Client: The target is L-ribulose-5-phosphate 4-epimerase from Propionivibrio.

Target sequence: MNDLIEKAIADFILAARRAYDARIQTGNGGNLSVRIGNTGMMVVKASGVSFVDSAPDTVVVTDLEGRVIEGDRSPTRELLLHSVLYREFSHFDAIVHTHSPYAIAWSLSGKDIPPITKQSLLKLPGPIPVVPVDTPEVTTADIPKICALLKENPKRLAFVLQGHGIVALGRSAAEAEHLAEFVEETAQVAWLAAIGRNAGLIA

Starting minibinder: SEERRALAALAEERFGGQPELLALLKAFLDDVNDENMEALGGYLDRFDAATVTPDDKEAPVELRRLRFRVYKAEMAAKKARGQ

A model of the two together, with the target as the first chain:
């Protein structure tokens, strides 16, 4: 068990710092979690702590019901999203949620993010879904449609909460974080291509 | 120390009906070493609170809290030894 705890904390820290360095999450926003093996526990972001400041003493450990096991800080206010997804699904062990500007801006259209690059056509199972949400934080009312979206295609590991941000899933924190970066990149290219078509530069 | 005494008292309060657990915890708290950690950690990792104490719905959470405190005590001891 000790090795599983140490690995989950280390993986959390590296993914959080990478997301900050890639500029897909700045300030003290966003949240991230990593499943601690099959122990029924997870490492989660503490509220008010920047991704760049992630360290062994700044994380929170909870069970999959969201009850605090270890840590003096309050867990993320969006803990519900993490805890429910880990309870409903077993094919991912990390969740990354970032307030990424191109994905957010595109999501205001209400349209899914199209896989318009050759790399996105290769790596994505289809358009990145944009999920309408009524409140700043995911609520119990939002959970059924998110779960239905993920159950529809098990290869779907990313979606965007409209006006809010990216949610990326992975078998590891590194995979989830890389996918979050790729979603933001895909949204950025889609946005620039739309501008280029409107300006007559691109057909 | 007071920290060891508090942890032992808390474990006695919650898991007082589990004499092997309490004996392993006491041995570990008396001497934090690799042998005592392996014995206690192995026992806790195999301990199924849902089966052993089915009427105590909080036992699974409290067992996880105890297990994590044991992990942190080992980490602190290793750091103090320069490991």
């Amino acid at each position: 068990m000790n090795d599983l705890i140490e690995k989950a904390i280390a993986d959390f820290i590296l993914a959080a710092r990478r997301a900050y360095d890639a500029r897909i999450q700045t300030g003290n926003g966003g949240n991230l979690s990593v499943r601690i093996g099959n122990t029924g526990m997870m490492v989660v972001k503490a509220s008010g702590v920047s991704f760049v400041d992630s360290a062994p003493d700044t994380v929170v450990v909870t069970d999959l019901e969201g009850r605090v096991i270890e840590g003096d800080r309050s867990p993320t206010r969006e803990l519900l999203l993490h805890s429910v997804l880990y309870r409903e699904f077993s094919h991912f062990d990390a969740i990354v949620h970032t307030h990424s500007p191109y994905a957010i801006a595109w999501s205001l259209s209400g349209k899914d993010i199209p896989p318009i690059t050759k790399q996105s056509l290769l790596k994505l199972p289809g358009p990145i879904p944009v999920v309408p949400v009524d409140t700043p934080e995911v609520t119990t009312a939002d959970i059924p449609k998110i779960c239905a979206l993920l159950k529809e295609n098990p290869k779907r590991l990313a979606f965007v909460l409209q006006g809010h941000g990216i949610v990326a899933l992975g078998r590891s924190a590194a995979e989830a974080e890389h996918l979050a970066e790729f979603v933001e990149e895909t949204a950025q290219v889609a946005w620039l291509a739309a501008i280029g078509r409107n300006a007559g530069l691109i057909a | 120390s007071e920290e060891r005494r508090a942890l032992a008292a808390l474990a006695e309060e919650r898991f007082g009906g589990q004499p092997e657990l309490l004996a392993l915890l006491k041995a570990f708290l008396d001497d934090v070493n690799d042998e005592n950690m392996e014995a206690l950690g192995g026992y806790l990792d195999r301990f199924d609170a849902a089966t052993v104490t089915p009427d105590d719905k909080e036992a699974p959470v409290e067992l996880r809290r105890l297990r994590f405190r044991v992990y942190k005590a080992e980490m602190a001891a290793k750091k103090a030894r320069g490991q």

Consultant: All structures and outcomes here are model predictions, untested by experiment.

Client: What verdict would you give A49Q+K72R+G82N for binding the target?

Consultant: Favourable; predicted binding goes up, making this the best design so far. In the binder's fourth helix, R72 keeps the lysine's packing and salt bridge with target E70. Positions 49 and 82 make no steady contact before or after, so the contacts neither explain the gain nor single out an edit.

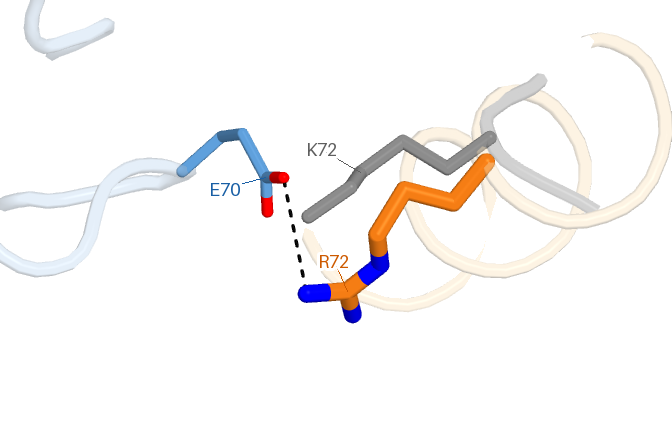
K72R beside target E70, with the old side chain gray, the new one orange and target residues blue. These views use one predicted model apiece and draw its polar contacts as dashes; only those that persist from model to model count as bonds in the text.

Client: With those edits kept, does the V61L variant retain less affinity?

Consultant: Yes, it is predicted to retain far less. Binder V61, in the fourth helix, packs against target R67, whereas leucine leaves the complex with no reliable placement. The longer side chain may not fit there.

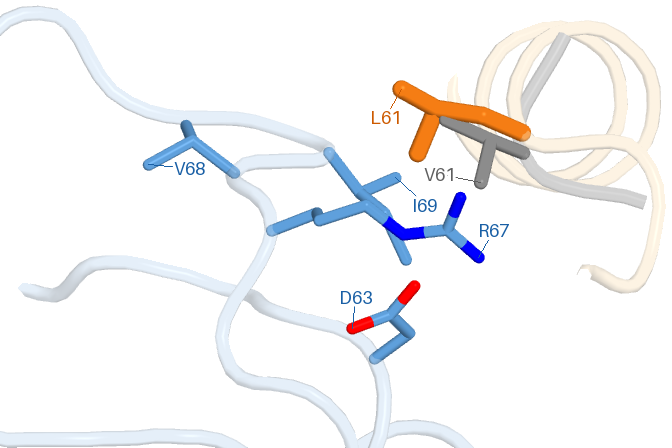
V61L with target D63, R67, V68 and I69.

Client: Does the F68Y variant hold on more tightly?

Consultant: Seemingly not; its modelled grip loosens sharply. Binder F68 rests on target I5, M41, V61, I69 and E70, and tyrosine keeps all but M41. Its added hydroxyl may be hard to accommodate in this largely hydrophobic patch.

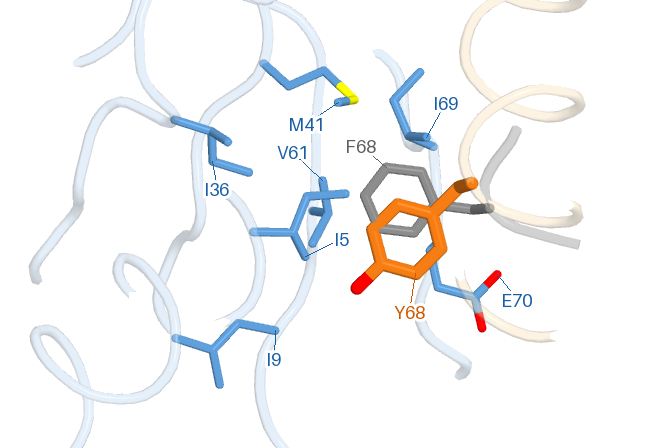
F68Y with target I5, M41, V61, I69 and E70.

Client: Estimate whether R64K improves, impairs or maintains binding.

Consultant: Likely maintains it, by prediction, so arginine stays. Binder R64 hydrogen-bonds to the backbone of target T39 and packs on G40, M41 and I69. Lysine keeps only M41 and I69, suggesting that a long, positive side chain can manage without that hydrogen bond.

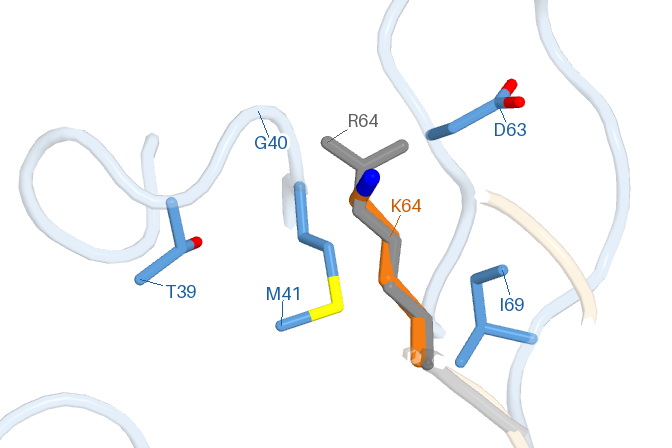
R64K with target T39, G40, M41 and I69.

Client: What is your verdict on E74Y?

Consultant: Very unfavourable; predicted binding falls steeply. Binder E74 hydrogen-bonds to target N2, near the chain's start. With tyrosine, no trustworthy arrangement emerges, so I can only guess that a bulky ring suits this polar contact poorly.

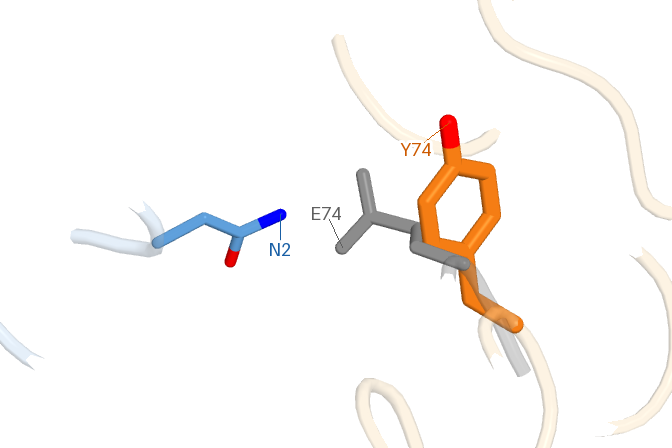
E74Y, overlaid on the earlier design's pose, with target N2.

Client: Does R64F retain less affinity than the best design so far?

Consultant: Yes, much less is predicted, and the binder's placement becomes uncertain. Unlike arginine or lysine, phenylalanine is rigid and uncharged, and it cannot hydrogen-bond to target T39. Since lysine also loses that bond, shape or charge is the likelier cause.

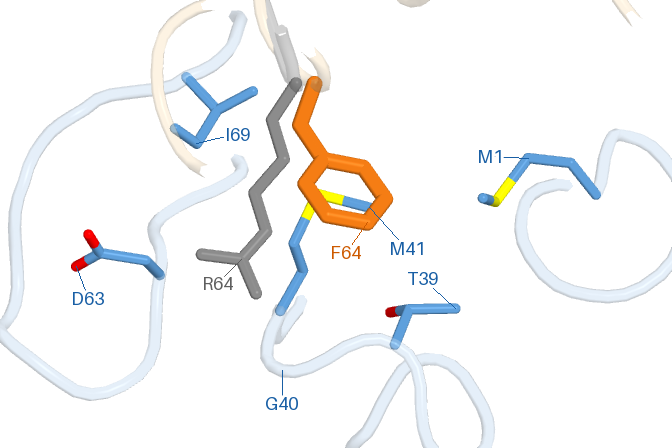
R64F, overlaid on the earlier design's pose, with target T39, G40, M41 and I69.

Client: Does F68H hold the target more tightly?

Consultant: Seemingly not; its predicted grip stays similar, and F68 remains. Histidine loses target M41 and V61, keeps I5, I69 and E70, and adds a hydrogen bond to E70. The binder shifts, bringing its D34 and E38 onto target L4 while its R64 leaves M41 and I69. These trades may balance, and losing M41 alone seems not to explain the tyrosine result.

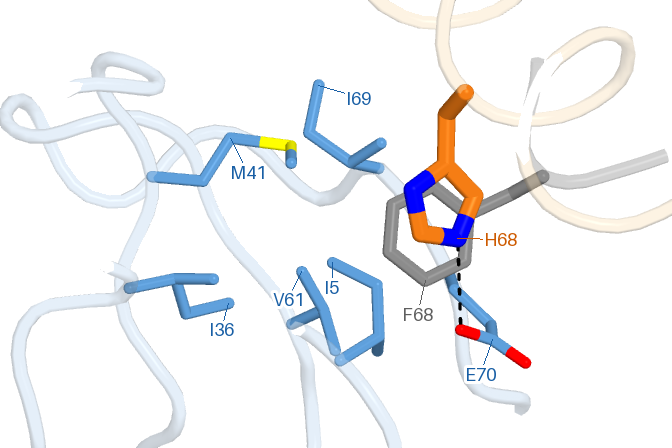
F68H with target I5, M41, V61, I69 and E70.

Client: Would E58K improve, impair or maintain binding?

Consultant: It likely impairs it, the prediction says. Binder E58 only grazes target R67 in the best design so far, and lysine makes no lasting contact. Binder V61 picks up target I69, but placing a positive charge near an arginine may cost more.

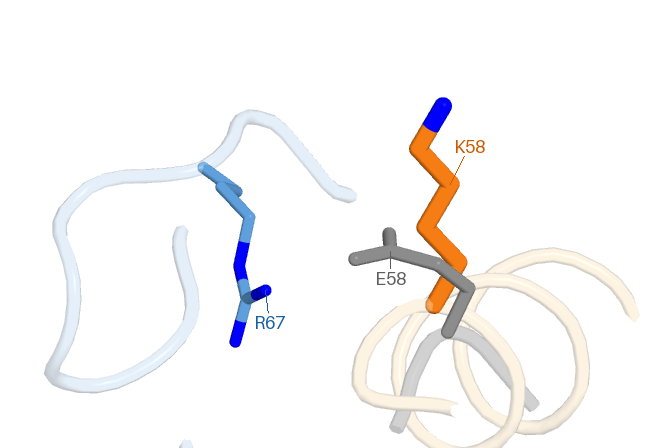
E58K with target R67.

Client: How would you judge R67Q on the binder?

Consultant: Very favourable; predicted binding rises greatly, and this becomes the best design so far. The arginine packs on target M1 and hydrogen-bonds to N2, while glutamine has no stable contact. The binder moves, giving up other contacts with M1, N2 and M41, and D34, M37 and E38 of its third helix settle on target L4. Removing the long arginine may permit this better seating.

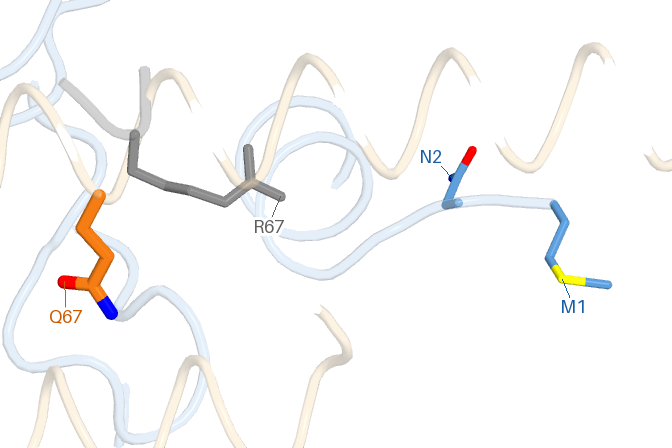
Binder R67Q with target M1 and N2.

Client: Building on that, does V32I+R64M+Y71F retain less affinity?

Consultant: Yes, far less is expected, with no dependable binding position. Binder V32, in a loop, has no steady contact to lose. Methionine at 64 cannot make the hydrogen bond to target T39. Binder Y71 packs on target D3, L4 and I5 and bonds to the L4 backbone, which phenylalanine has no hydroxyl to do. The blame cannot be pinned on one edit.

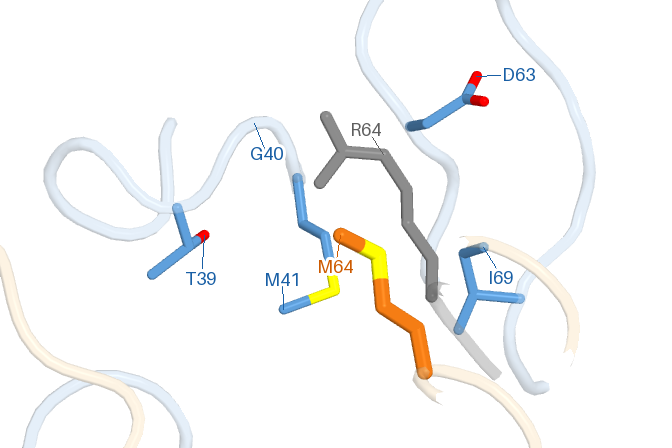
R64M with target T39, G40, M41 and I69.

Client: Does the P60I variant hold on more tightly?

Consultant: Seemingly yes; its modelled grip tightens, making it the best design so far. Neither residue steadily touches the target, and binder K57 now nears the like-charged target R67, so contacts don't explain the gain. Replacing proline may steady the fourth helix, which carries much of the interface.

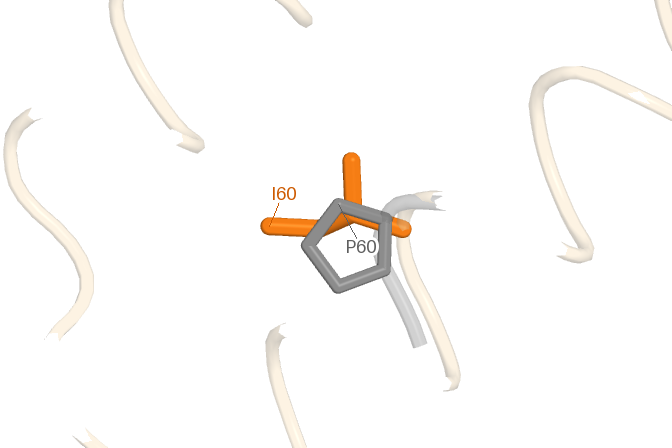
P60I, with no target residue near enough to draw.

Client: With I60 in place, estimate the effect of G41A.

Consultant: It likely maintains predicted binding, so glycine stays. Binder G41, in the third helix, skims the target's N38, T39 and G40 loop, and alanine packs on T39. There seems to be room for a methyl group, but binder M37 loses target L4 and binder D45 approaches the like-charged target E65.

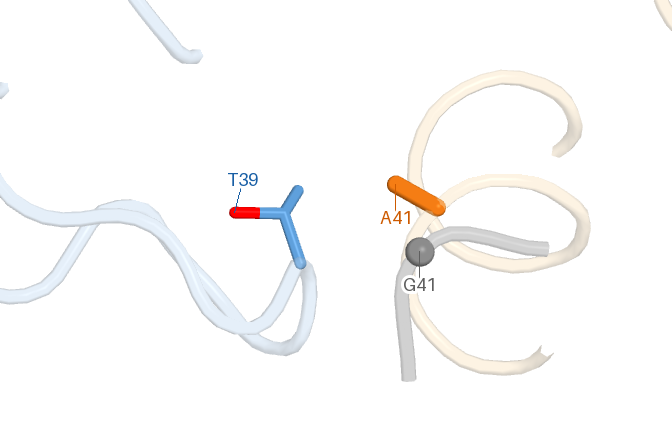
G41A with target T39.

Client: What verdict would you give E38F+G41Q+D48L?

Consultant: Strongly unfavourable; computed binding drops a long way. Binder F38 keeps target L4 and reaches T39, but loses glutamate's packing and backbone hydrogen bond with N38. Binder Q41 packs on target T39 and M41. Binder L48 merely brushes target D63 and R67, where aspartate forms a salt bridge with R67. Lost polar pairings or added bulk could be responsible, but no edit is isolated.

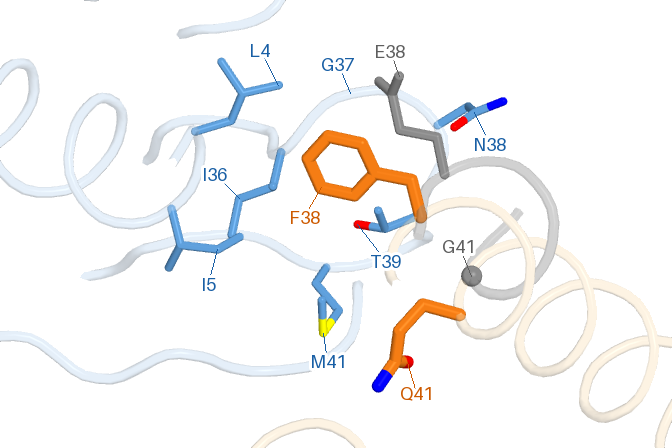
E38F and G41Q with target L4, N38, T39 and M41.

Client: Does D48Y alone retain less affinity?

Consultant: Yes, far less, as modelled. Tyrosine trades the salt bridge to target R67 for a hydrogen bond and packs on target E65. Binder E58 gains a bridge to R67, apparently without making up the loss. Together with the leucine design, this suggests that position 48 wants a small, acidic side chain.

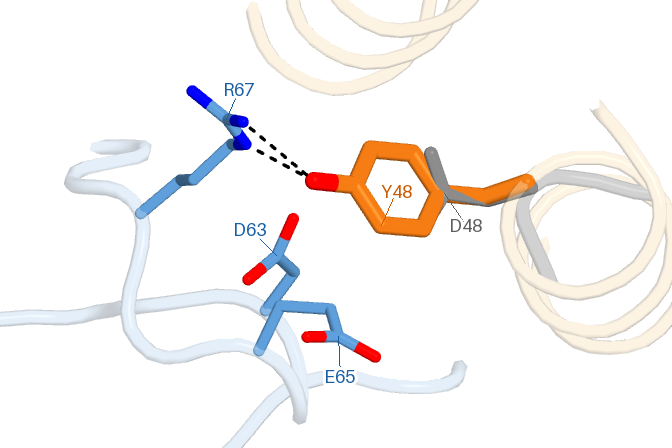
D48Y with target D63, E65 and R67.

Client: Does R72K, the return to lysine, tighten the hold?

Consultant: Seemingly not; the predicted grip is similar, and arginine is kept. Binder R72 by now packs on target I5, which lysine only just reaches. That contact appears to matter little.

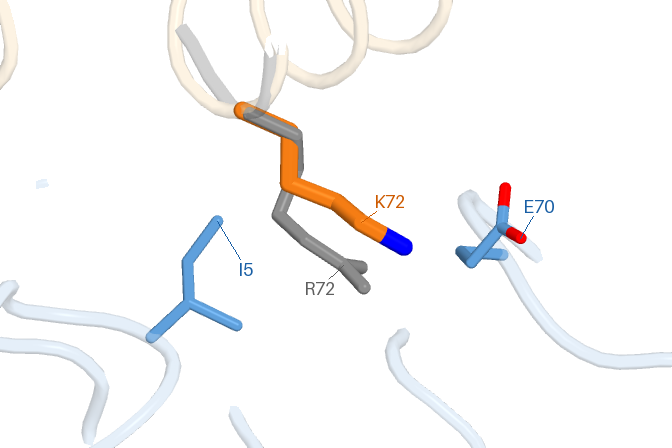
R72K with target I5 and E70.

Client: Does E38V improve, impair or maintain binding?

Consultant: Likely maintains it in the model, so glutamate stays. Valine still packs on target N38 but gives up L4 and the hydrogen bond to the N38 backbone. Both seem dispensable, which makes that bond a weak explanation for the drop with E38F+G41Q+D48L.

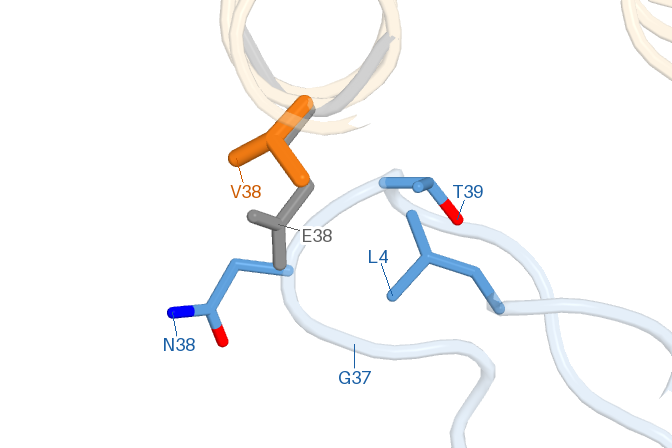
E38V with target L4, G37, N38 and T39.

Client: Which design is best overall, and what does this target want?

Consultant: The best carries A49Q+P60I+R67Q+K72R+G82N. It is predicted to bind far better than the start, with a confidently modelled interface.

Final sequence: SEERRALAALAEERFGGQPELLALLKAFLDDVNDENMEALGGYLDRFDQATVTPDDKEAIVELRRLQFRVYRAEMAAKKARNQ

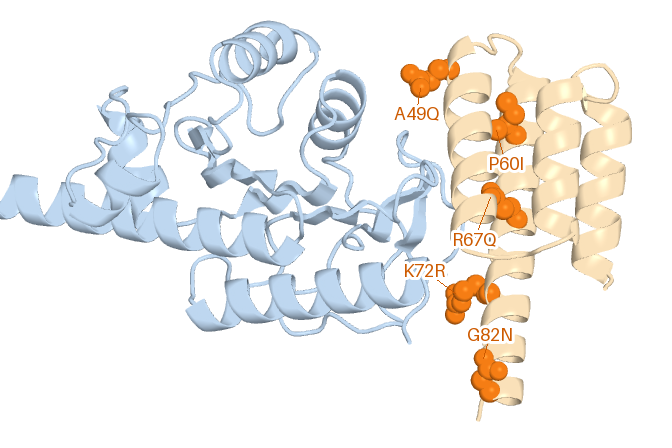
The whole final complex, with the target pale blue, the binder pale orange and side chains changed from the start as orange spheres.

Consultant: The predictions favor an interface carried by the binder's third and fourth helices. Position 68 suits phenylalanine over the target's I5, M41, V61 and I69, with histidine tolerated. Position 64 suits a long, positive side chain by the target's T39 loop. Facing target R67, they favor compact valine at 61, aspartate at 48 and glutamate over lysine at 58.

They also favor glutamine over arginine at binder 67 and isoleucine over proline at 60, though neither steadily touches the target. Binder D34, M37, E38 and Y71 gather around target L4, and binder D45 and Q49 meet target R87, but most of these lack an isolated test. Positions 38, 41 and 72 tolerate valine, alanine and lysine respectively.

The main thing to avoid, on these predictions, is added bulk at close contacts: leucine at 61, phenylalanine at 64, and tyrosine at 48, 68 or 74.